Q: The target is an LLM class flavin-dependent oxidoreductase.

Target sequence: MVFIANDRENYSKRPYDEIRAVARQAEKDGFDSIWLPDHLFYRNPGEPTRGIWECWTMLAALAEATQRIELGTLVTCNSFRNPAILAKMTTTIDEVSHGRLILGIGAGWNEPEYQAFGLPFDHRVDRFEEALQILKPLLHDGHVDFAGTVLSGAKLRDRAARSKVGRATVDGRKRRGPAHAQADGTVR

Starting minibinder: MSEKMRRVAELANRLVEVITKLHPYDVTRYIREDGTLVVVMENDDRKVILNAYLDEDGNHIEIYFFF

Predicted complex (target, then binder):
């Protein structure tokens, strides 16, 4: 497994080419999967806020740059996107990747990102549970009509996905890495 | 060092070579208390941190680009 995170706010002239080269080399070396974090910035105590390139846009680029390696999110923050839009993003990359996508998804945890981007932080678990009732039928059946307590998706249609859907977790614990980047989940 | 840790370190070094071939870096290596191999690639403009470790799920490499 290769996990790739980046920061674009340091005004470096370093292009996407380093990230692409690493992804292609990981495929050549026989790694089974590449994983991207879903964050909008990094903020550690005592450090300046650092940006990151958008997870799903980068995932699409790496899906096109590779041929065999599986590609996943570790993990998609449910609250950053409307769940019907996320389903469209998922089925689009499922097509681009020829079924190599692994969707890892969780409730989210990093309140400063919500505040900065004007996203509701309240009811995260309820939002996540209702989002799955939109996502699962869209990804499995290609349609849903849902009205919940905090979310709704009226008469939605999409193409059913062929890609794997990883296990989801409701807690936002971090993996090993720099202290700010750890996740604890069951995404495989 | 176990043979599996040697393999992870070899895989990590191949990725380090890909990165350092594109741009010059000062490279520092150390092992954290949890047994993770850390490779820090740094110059005046940018920093790249690579972490390599093993767990029950296999070989893991995490790469953080600070452009």
């Amino acid at each position: 497994m290769v996990f790739i995170a980046n920061d674009r706010e340091n005004y470096s002239k370093r292009p996407y080419d380093e990230i692409r080269a690493v992804a292609r080399q990981a495929e050549k070396d026989g790694f089974d999967s590449i994983w991207l974090p879903d964050h909008l910035f990094y903020r550690n105590p005592g450090e300046p806020t650092r940006g990151i390139w958008e997870c799903w846009t980068m995932l699409a680029a790496l899906a096109e740059a590779t041929q065999r390696i599986e590609l996943g999110t570790l993990v998609t923050c449910n609250s950053f996107r409307n769940p019907a839009i996320l389903a469209k993003m998922t089925t689009t990359i499922d097509e681009v990747s020829h079924g190599r996508l692994i969707l890892g998804i969780g409730a989210g945890w990093n309140e400063p990102e919500y505040q900065a981007f004007g996203l509701p932080f309240d009811h995260r678990v309820d939002r996540f549970e209702e989002a799955l009732q939109i996502l699962k039928p869209l990804l499995h059946d290609g349609h849903v009509d849902f009205a919940g307590t905090v979310l709704s998706g009226a008469k939605l249609r999409d193409r059913a996905a062929r890609s794997k859907v990883g296990r989801a977790t409701v807690d936002g614990r971090k993996r090993r890495g720099p202290a700010h980047a750890q996740a604890d989940g069951t995404v495989r | 060092m176990s043979e599996k840790m040697r393999r992870v370190a070899e895989l990590a070094n191949r990725l380090v070579e890909v990165i350092t071939k594109l741009h010059p870096y000062d490279v520092t290596r150390y092992i954290r208390e949890d047994g993770t191999l850390v490779v820090v690639m740094e110059n005046d403009d940018r920093k790249v941190i690579l972490n390599a470790y093993l767990d029950e799920d296999g070989n893991h490499i995490e790469i953080y680009f600070f452009f």

A: All structures and effects here come from prediction, not measurement, and real binding may differ.

Q: What happens when the binder changes leucine 15 to lysine and histidine 60 to leucine?

A: Helical Leu15 rests against target Gln25; loop residue His60 has no steady contact. The variant scores far below the starting design and has no reliable placement. Burying lysine's charge may be costly, though either replacement could be responsible.

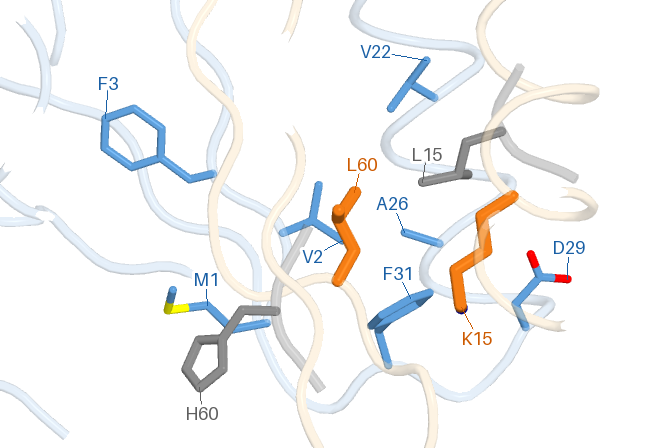
Leucine 15 to lysine and histidine 60 to leucine, overlaid on the earlier pose near target Met1, Val22 and Phe31, with old side chains gray, new ones orange and target residues blue. Dashes in these pictures mark polar contacts in a single prediction; the description keeps to bonds found in a majority of the models.

Q: What about methionine 41 to leucine with aspartate 57 to glutamate?

A: Neither position, in the second strand and a loop respectively, steadily touches the target. The pair is predicted to strengthen binding and becomes the incumbent. Both remain out of contact, but binder Leu15 gains target Val22 and Ala26, and binder Ile19 gains target Glu18. The helix may be seated better indirectly.

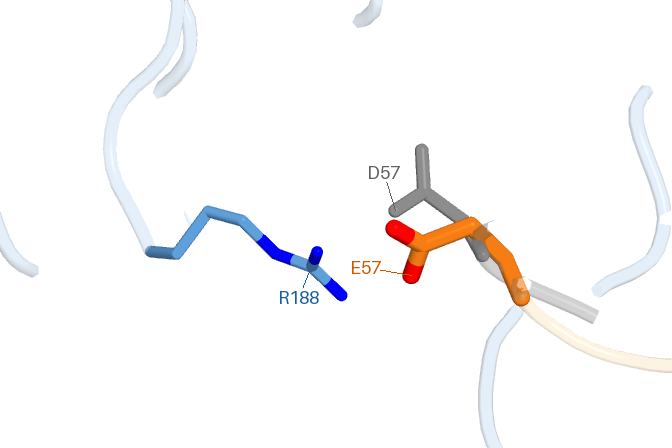
Aspartate 57 to glutamate, shown with target Arg188.

Q: And isoleucine 61 to leucine with phenylalanine 67 to valine?

A: Both lie in the fourth strand. Ile61 hydrogen-bonds backbone to backbone with target Met1 and Phe3 and touches Phe31; Phe67 pairs likewise with target Asp7 and touches Pro15 and Ile19. This scores below the incumbent. The binder shifts, pairing instead with target Ser33, Trp35 and Gly51, which suggests these side chains help position the strand.

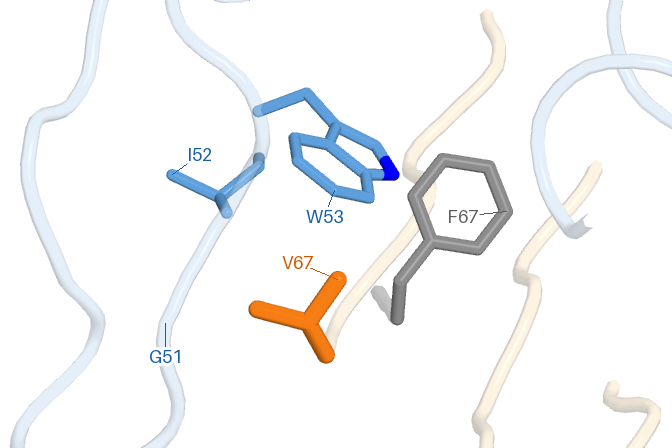
Phenylalanine 67 to valine near target Gly51, Ile52 and Trp53, with the old binder overlaid on the new pose.

Q: How do isoleucine 19 to valine and tyrosine 25 to glycine fare?

A: Helical Ile19 contacts target Glu18 and Val22, while loop residue Tyr25 leans on Glu18 and hydrogen-bonds to it. The prediction is much weaker binding, with no dependable pose. Both replacements probably remove useful packing, and glycine also lacks the hydroxyl.

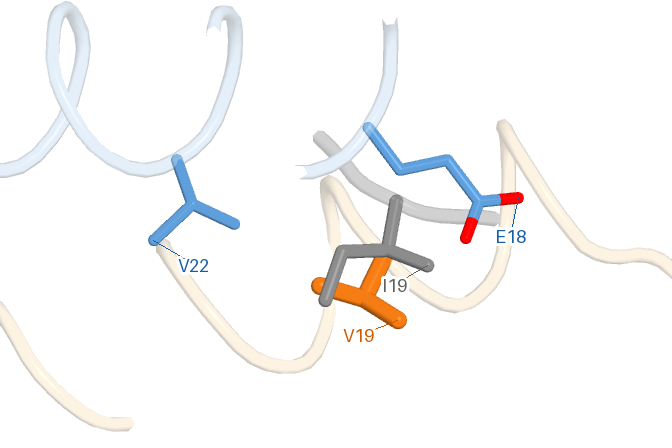
Isoleucine 19 to valine, overlaid on the earlier pose beside target Glu18 and Val22.

Q: What of leucine 11 to isoleucine with isoleucine 19 to alanine?

A: Helical Leu11 meets target Asp29 and Phe31, and Ile19 covers target Glu18 and Val22. The variant falls far below the incumbent, and its placement is uncertain. Shrinking position 19 is again suspect, although isoleucine's branching near the backbone could also disturb the helix.

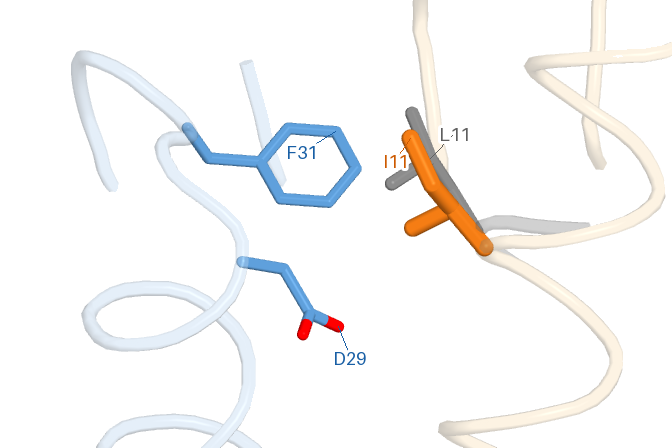
Leucine 11 to isoleucine, overlaid on the earlier pose beside target Asp29 and Phe31.

Q: And histidine 23 to asparagine with aspartate 55 to serine?

A: Both are in loops. His23 touches and hydrogen-bonds to target Glu18; Asp55 has no steady partner. These are predicted to be advantageous and join the incumbent. Asn23 keeps the bond, while Ser55 stays out of contact. Binder Asp45 gains a salt bridge to target Lys13, and binder Arg46 bonds to target Arg14's backbone, though binder Leu15 loses target Val22. The compact amide may let neighboring residues settle closer, but neither replacement is isolated.

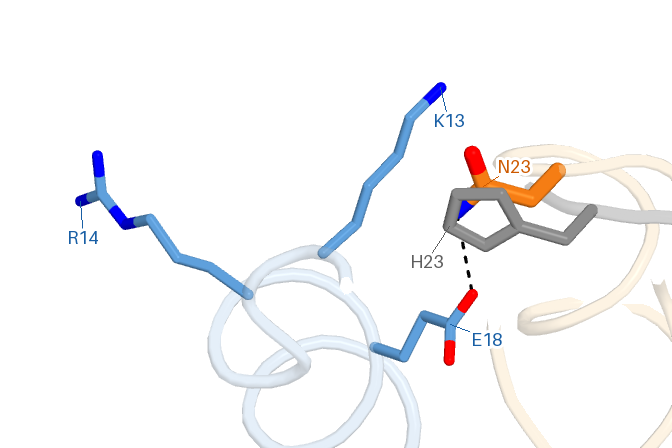
Histidine 23 to asparagine near target Lys13, Arg14 and Glu18.

Q: What follows from aspartate 45 to leucine and phenylalanine 67 to glutamine?

A: Loop residue Asp45 forms that bridge to target Lys13. Phe67 now contacts target Ile4, Asn6, Pro15, Glu18 and Ile19, with backbone bonds to Ala5 and Asp7. Predicted binding weakens. The pose moves, Leu45 has no steady partner, and Gln67 only grazes target Asp7 and Arg50. A polar amide probably cannot reproduce the ring's hydrophobic packing.

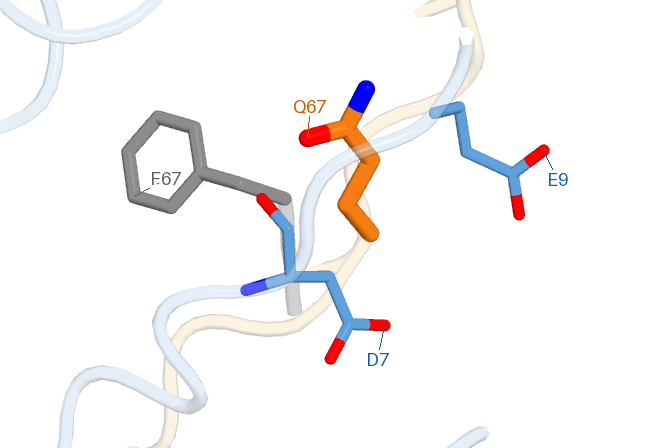
Phenylalanine 67 to glutamine near target Asp7 and Glu9, with the old binder overlaid on the new pose.

Q: What about aspartate 45 to glutamate and phenylalanine 67 to proline?

A: From the same starting contacts, this is predicted to be severely damaging. The binder shifts, Glu45 makes no bridge, and Pro67 lands on target Gly51, Ile52 and Trp53. Binder Phe65 also loses its backbone bond to target Ala5. Proline lacks a backbone NH, which likely disrupts strand pairing.

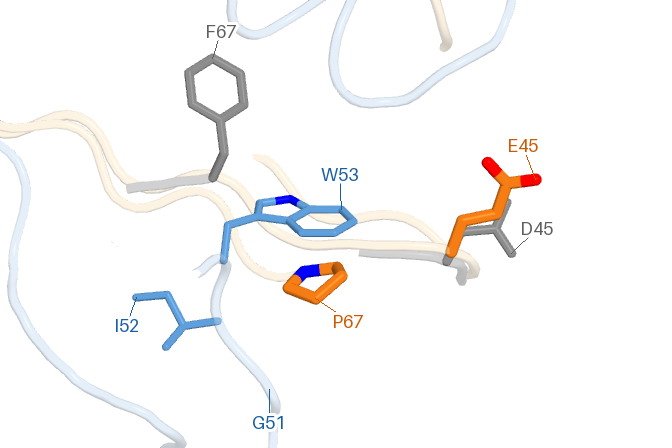
Phenylalanine 67 to proline and aspartate 45 to glutamate, with target Gly51, Ile52 and Trp53 and the old binder overlaid on the new pose.

Q: And arginine 46 to lysine with valine 48 to isoleucine?

A: In the third strand, Arg46 forms a salt bridge with target Glu18 and bonds to the backbone of Lys13 and Arg14; Val48 brushes target Glu18. The score is essentially unchanged, so the incumbent stays. Lys46 keeps the bridge and rests on target Asn10 and Lys13, perhaps offsetting the lost hydrogen bonds. Ile48 remains peripheral.

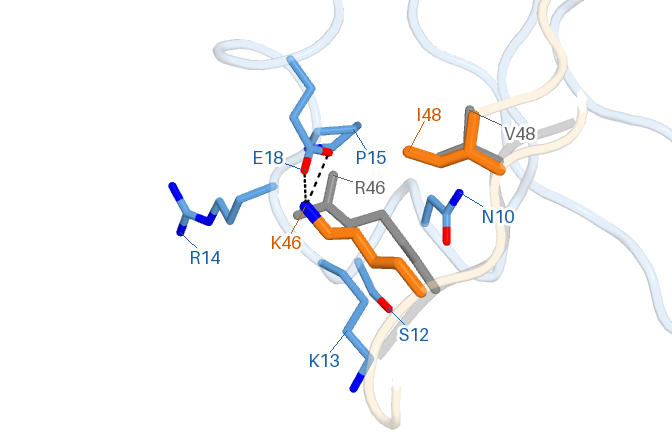
Arginine 46 to lysine and valine 48 to isoleucine near target Asn10, Lys13 and Glu18.

Q: How about leucine 11 to phenylalanine and arginine 14 to lysine?

A: Leu11 sits against target Phe31, and helical Arg14 forms a salt bridge with target Asp29. Both are predicted to be tolerated, without displacing the incumbent. Phe11 preserves the hydrophobic contact, and Lys14 touches Asp29 without the bridge, which therefore seems dispensable.

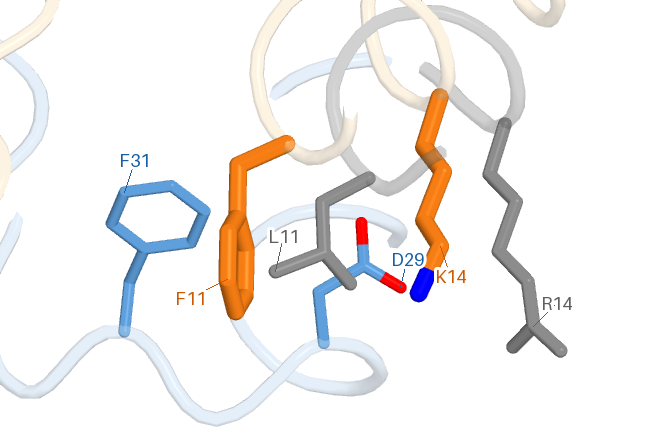
Arginine 14 to lysine and leucine 11 to phenylalanine beside target Asp29 and Phe31.

Q: What do leucine 15 to isoleucine and arginine 46 to glycine do?

A: Leu15 contacts target Gln25, Ala26 and Phe31; Arg46 engages target Lys13, Arg14 and Glu18. The variant scores below the incumbent. In a shifted pose, Ile15 trades Ala26 and Phe31 for Val22, and Gly46 loses contact. Altered helix packing or a more flexible strand could explain the decline.

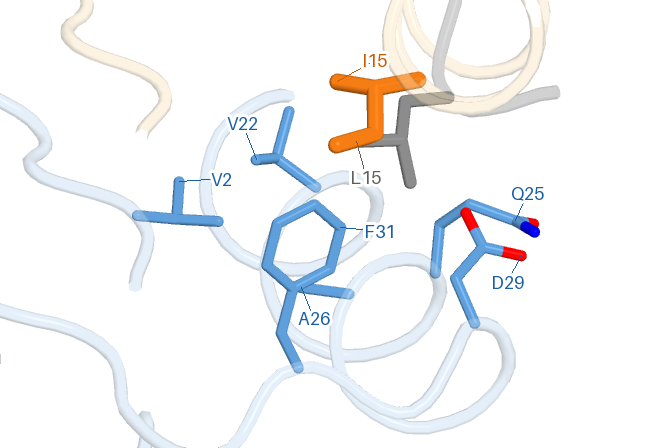
Leucine 15 to isoleucine near target Val22, Gln25, Ala26 and Phe31.

Q: And leucine 15 to tyrosine with isoleucine 19 to histidine?

A: Together, Leu15 and Ile19 cover the target helix from Glu18 to Ala26. Binding is predicted to weaken sharply, and no trustworthy pose emerges. Bulkier, more polar rings may fit poorly between the helices.

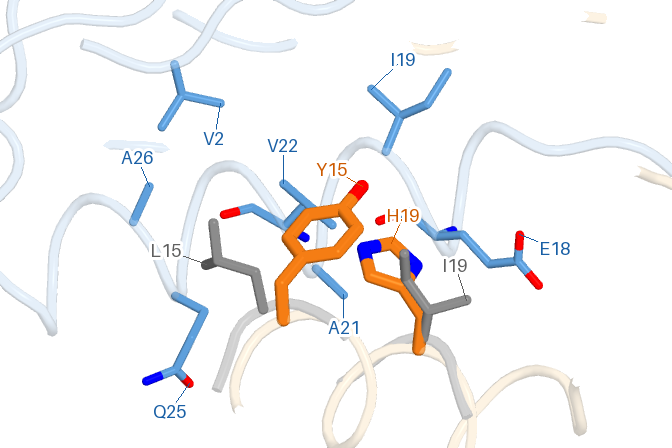
Leucine 15 to tyrosine and isoleucine 19 to histidine, overlaid on the earlier pose near target Glu18, Val22 and Gln25.

Q: What about leucine 11 to tyrosine and isoleucine 63 to leucine?

A: Both touch target Phe31, and Ile63, in the fourth strand, pairs with the backbone of target Met1 and Phe3. This scores level with the incumbent, which stays. Tyr11 adds target Asp29; Leu63 keeps the pairing and adds target Val2. Both apparently supply enough hydrophobic surface.

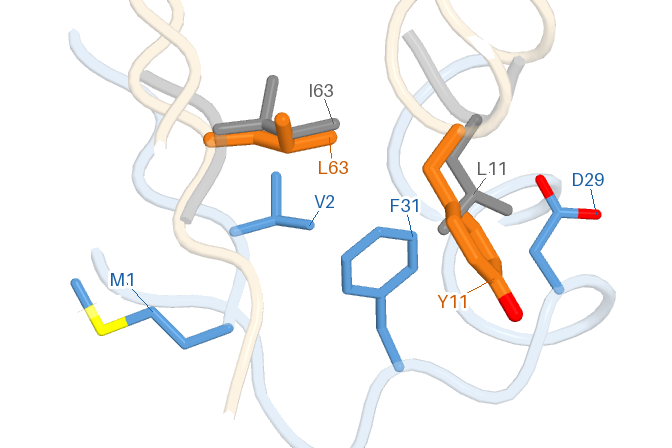
Isoleucine 63 to leucine and leucine 11 to tyrosine near target Met1, Val2, Asp29 and Phe31.

Q: And aspartate 45 to tyrosine with tyrosine 64 to tryptophan?

A: Asp45 bridges to target Lys13, and fourth-strand Tyr64 lies against target Met1 and Phe3. The prediction is neutral, leaving the incumbent in place. Trp64 keeps both partners and reaches target Leu74 and Gly177, while Tyr45 only skims target Asn10 and Lys13. The bridge looks optional, pointing toward position 67 in the earlier paired losses.

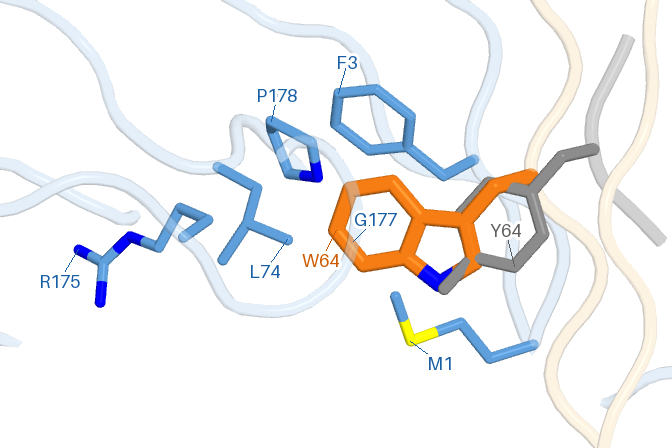
Tyrosine 64 to tryptophan near target Met1, Phe3, Leu74 and Gly177.

Q: How do arginine 46 to histidine and phenylalanine 66 to tyrosine compare?

A: Arg46 bonds to target Lys13, Arg14 and Glu18; fourth-strand Phe66 touches target Ala5. Predicted binding hardly changes, and neither is adopted. Tyr66 keeps Ala5, and His46 merely rests on Lys13, so arginine's polar bonds appear nonessential.

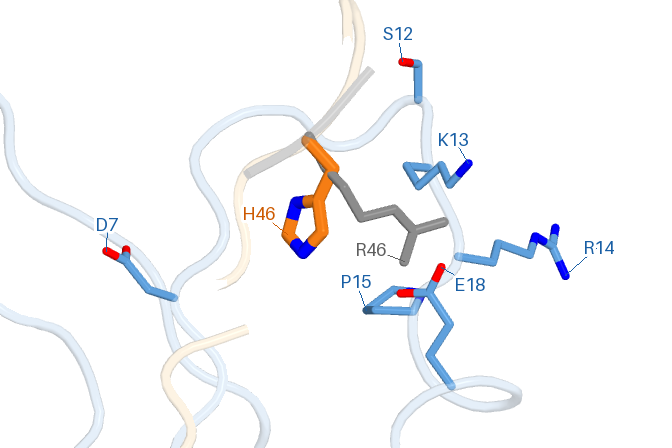
Arginine 46 to histidine near target Lys13, Arg14 and Glu18.

Q: What of arginine 7 to histidine and isoleucine 61 to tryptophan?

A: Helical Arg7 has no steady contact, and Ile61 pairs with target Met1's backbone. The combination is predicted to be damaging. Neither new residue holds a contact; tryptophan's bulk may dislodge the start of the strand.

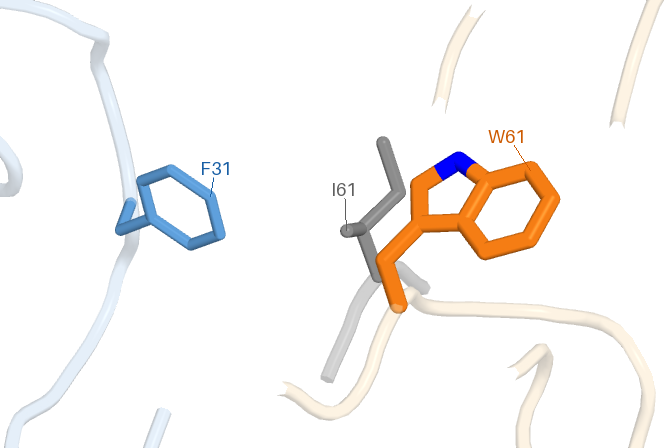
Isoleucine 61 to tryptophan beside target Phe31.

Q: And tyrosine 25 to tryptophan with tyrosine 64 to histidine?

A: Tyr25 hydrogen-bonds to target Glu18, and Tyr64 covers target Met1 and Phe3. The variant ranks below the incumbent. Trp25 loses the bond and scarcely reaches Glu18, while the smaller His64 retains only Phe3. Either loss could matter.

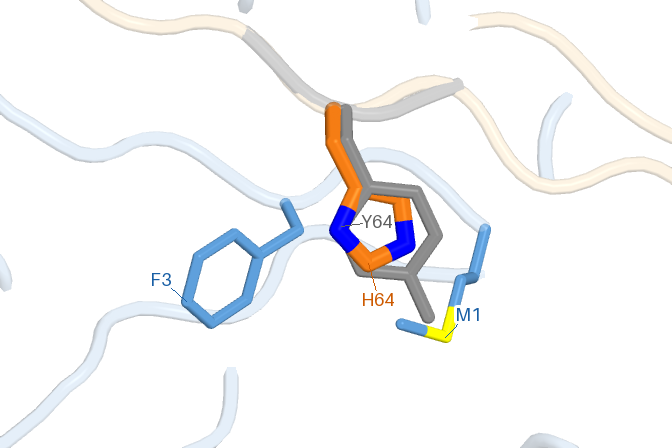
Tyrosine 64 to histidine beside target Met1 and Phe3.

Q: Which design is best overall?

A: The incumbent carrying Leu41, Glu57, Asn23 and Ser55 scores far above the start, with a confidently predicted interface.

Final minibinder: MSEKMRRVAELANRLVEVITKLNPYDVTRYIREDGTLVVVLENDDRKVILNAYLSEEGNHIEIYFFF

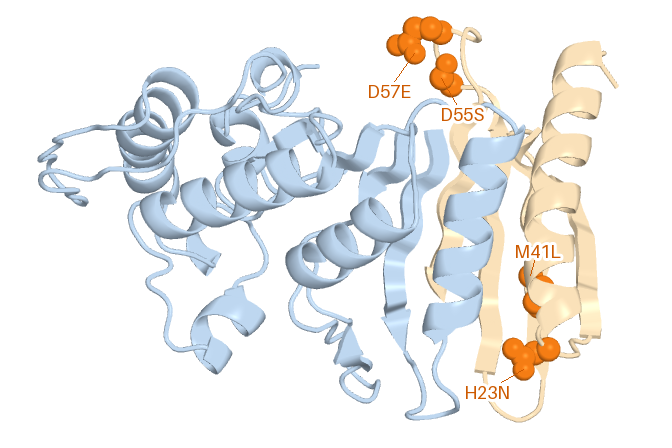
The final complex, with the target pale blue, the binder pale orange and changed side chains as orange spheres.

Q: What does this target want from a binder?

A: The predictions favor a strand, binder residues 61 to 67, paired with target Met1 to Asp7, alongside a helix covering target Glu18 to Phe31. On the binder, they favor Leu15 and Ile19 for close aliphatic packing, Phe67 as an anchor, Ile61, leucine or isoleucine at 63, and a large aromatic at 64. Binder Val18, Leu22 and Phe65 also pack at the interface but are never varied.

Binder Asn23 and Tyr25 supply hydrogen bonds to target Glu18. Binder position 11 accepts aromatic rings, and the salt bridges from 14, 45 and 46 each seem expendable.

Since replacements come in pairs, individual blame is uncertain. Still, the predictions argue against charge or bulk at binder position 15, smaller or polar residues at 19, glycine at 25 or 46, tryptophan at 25 or 61, and losing the ring at 67, especially to proline.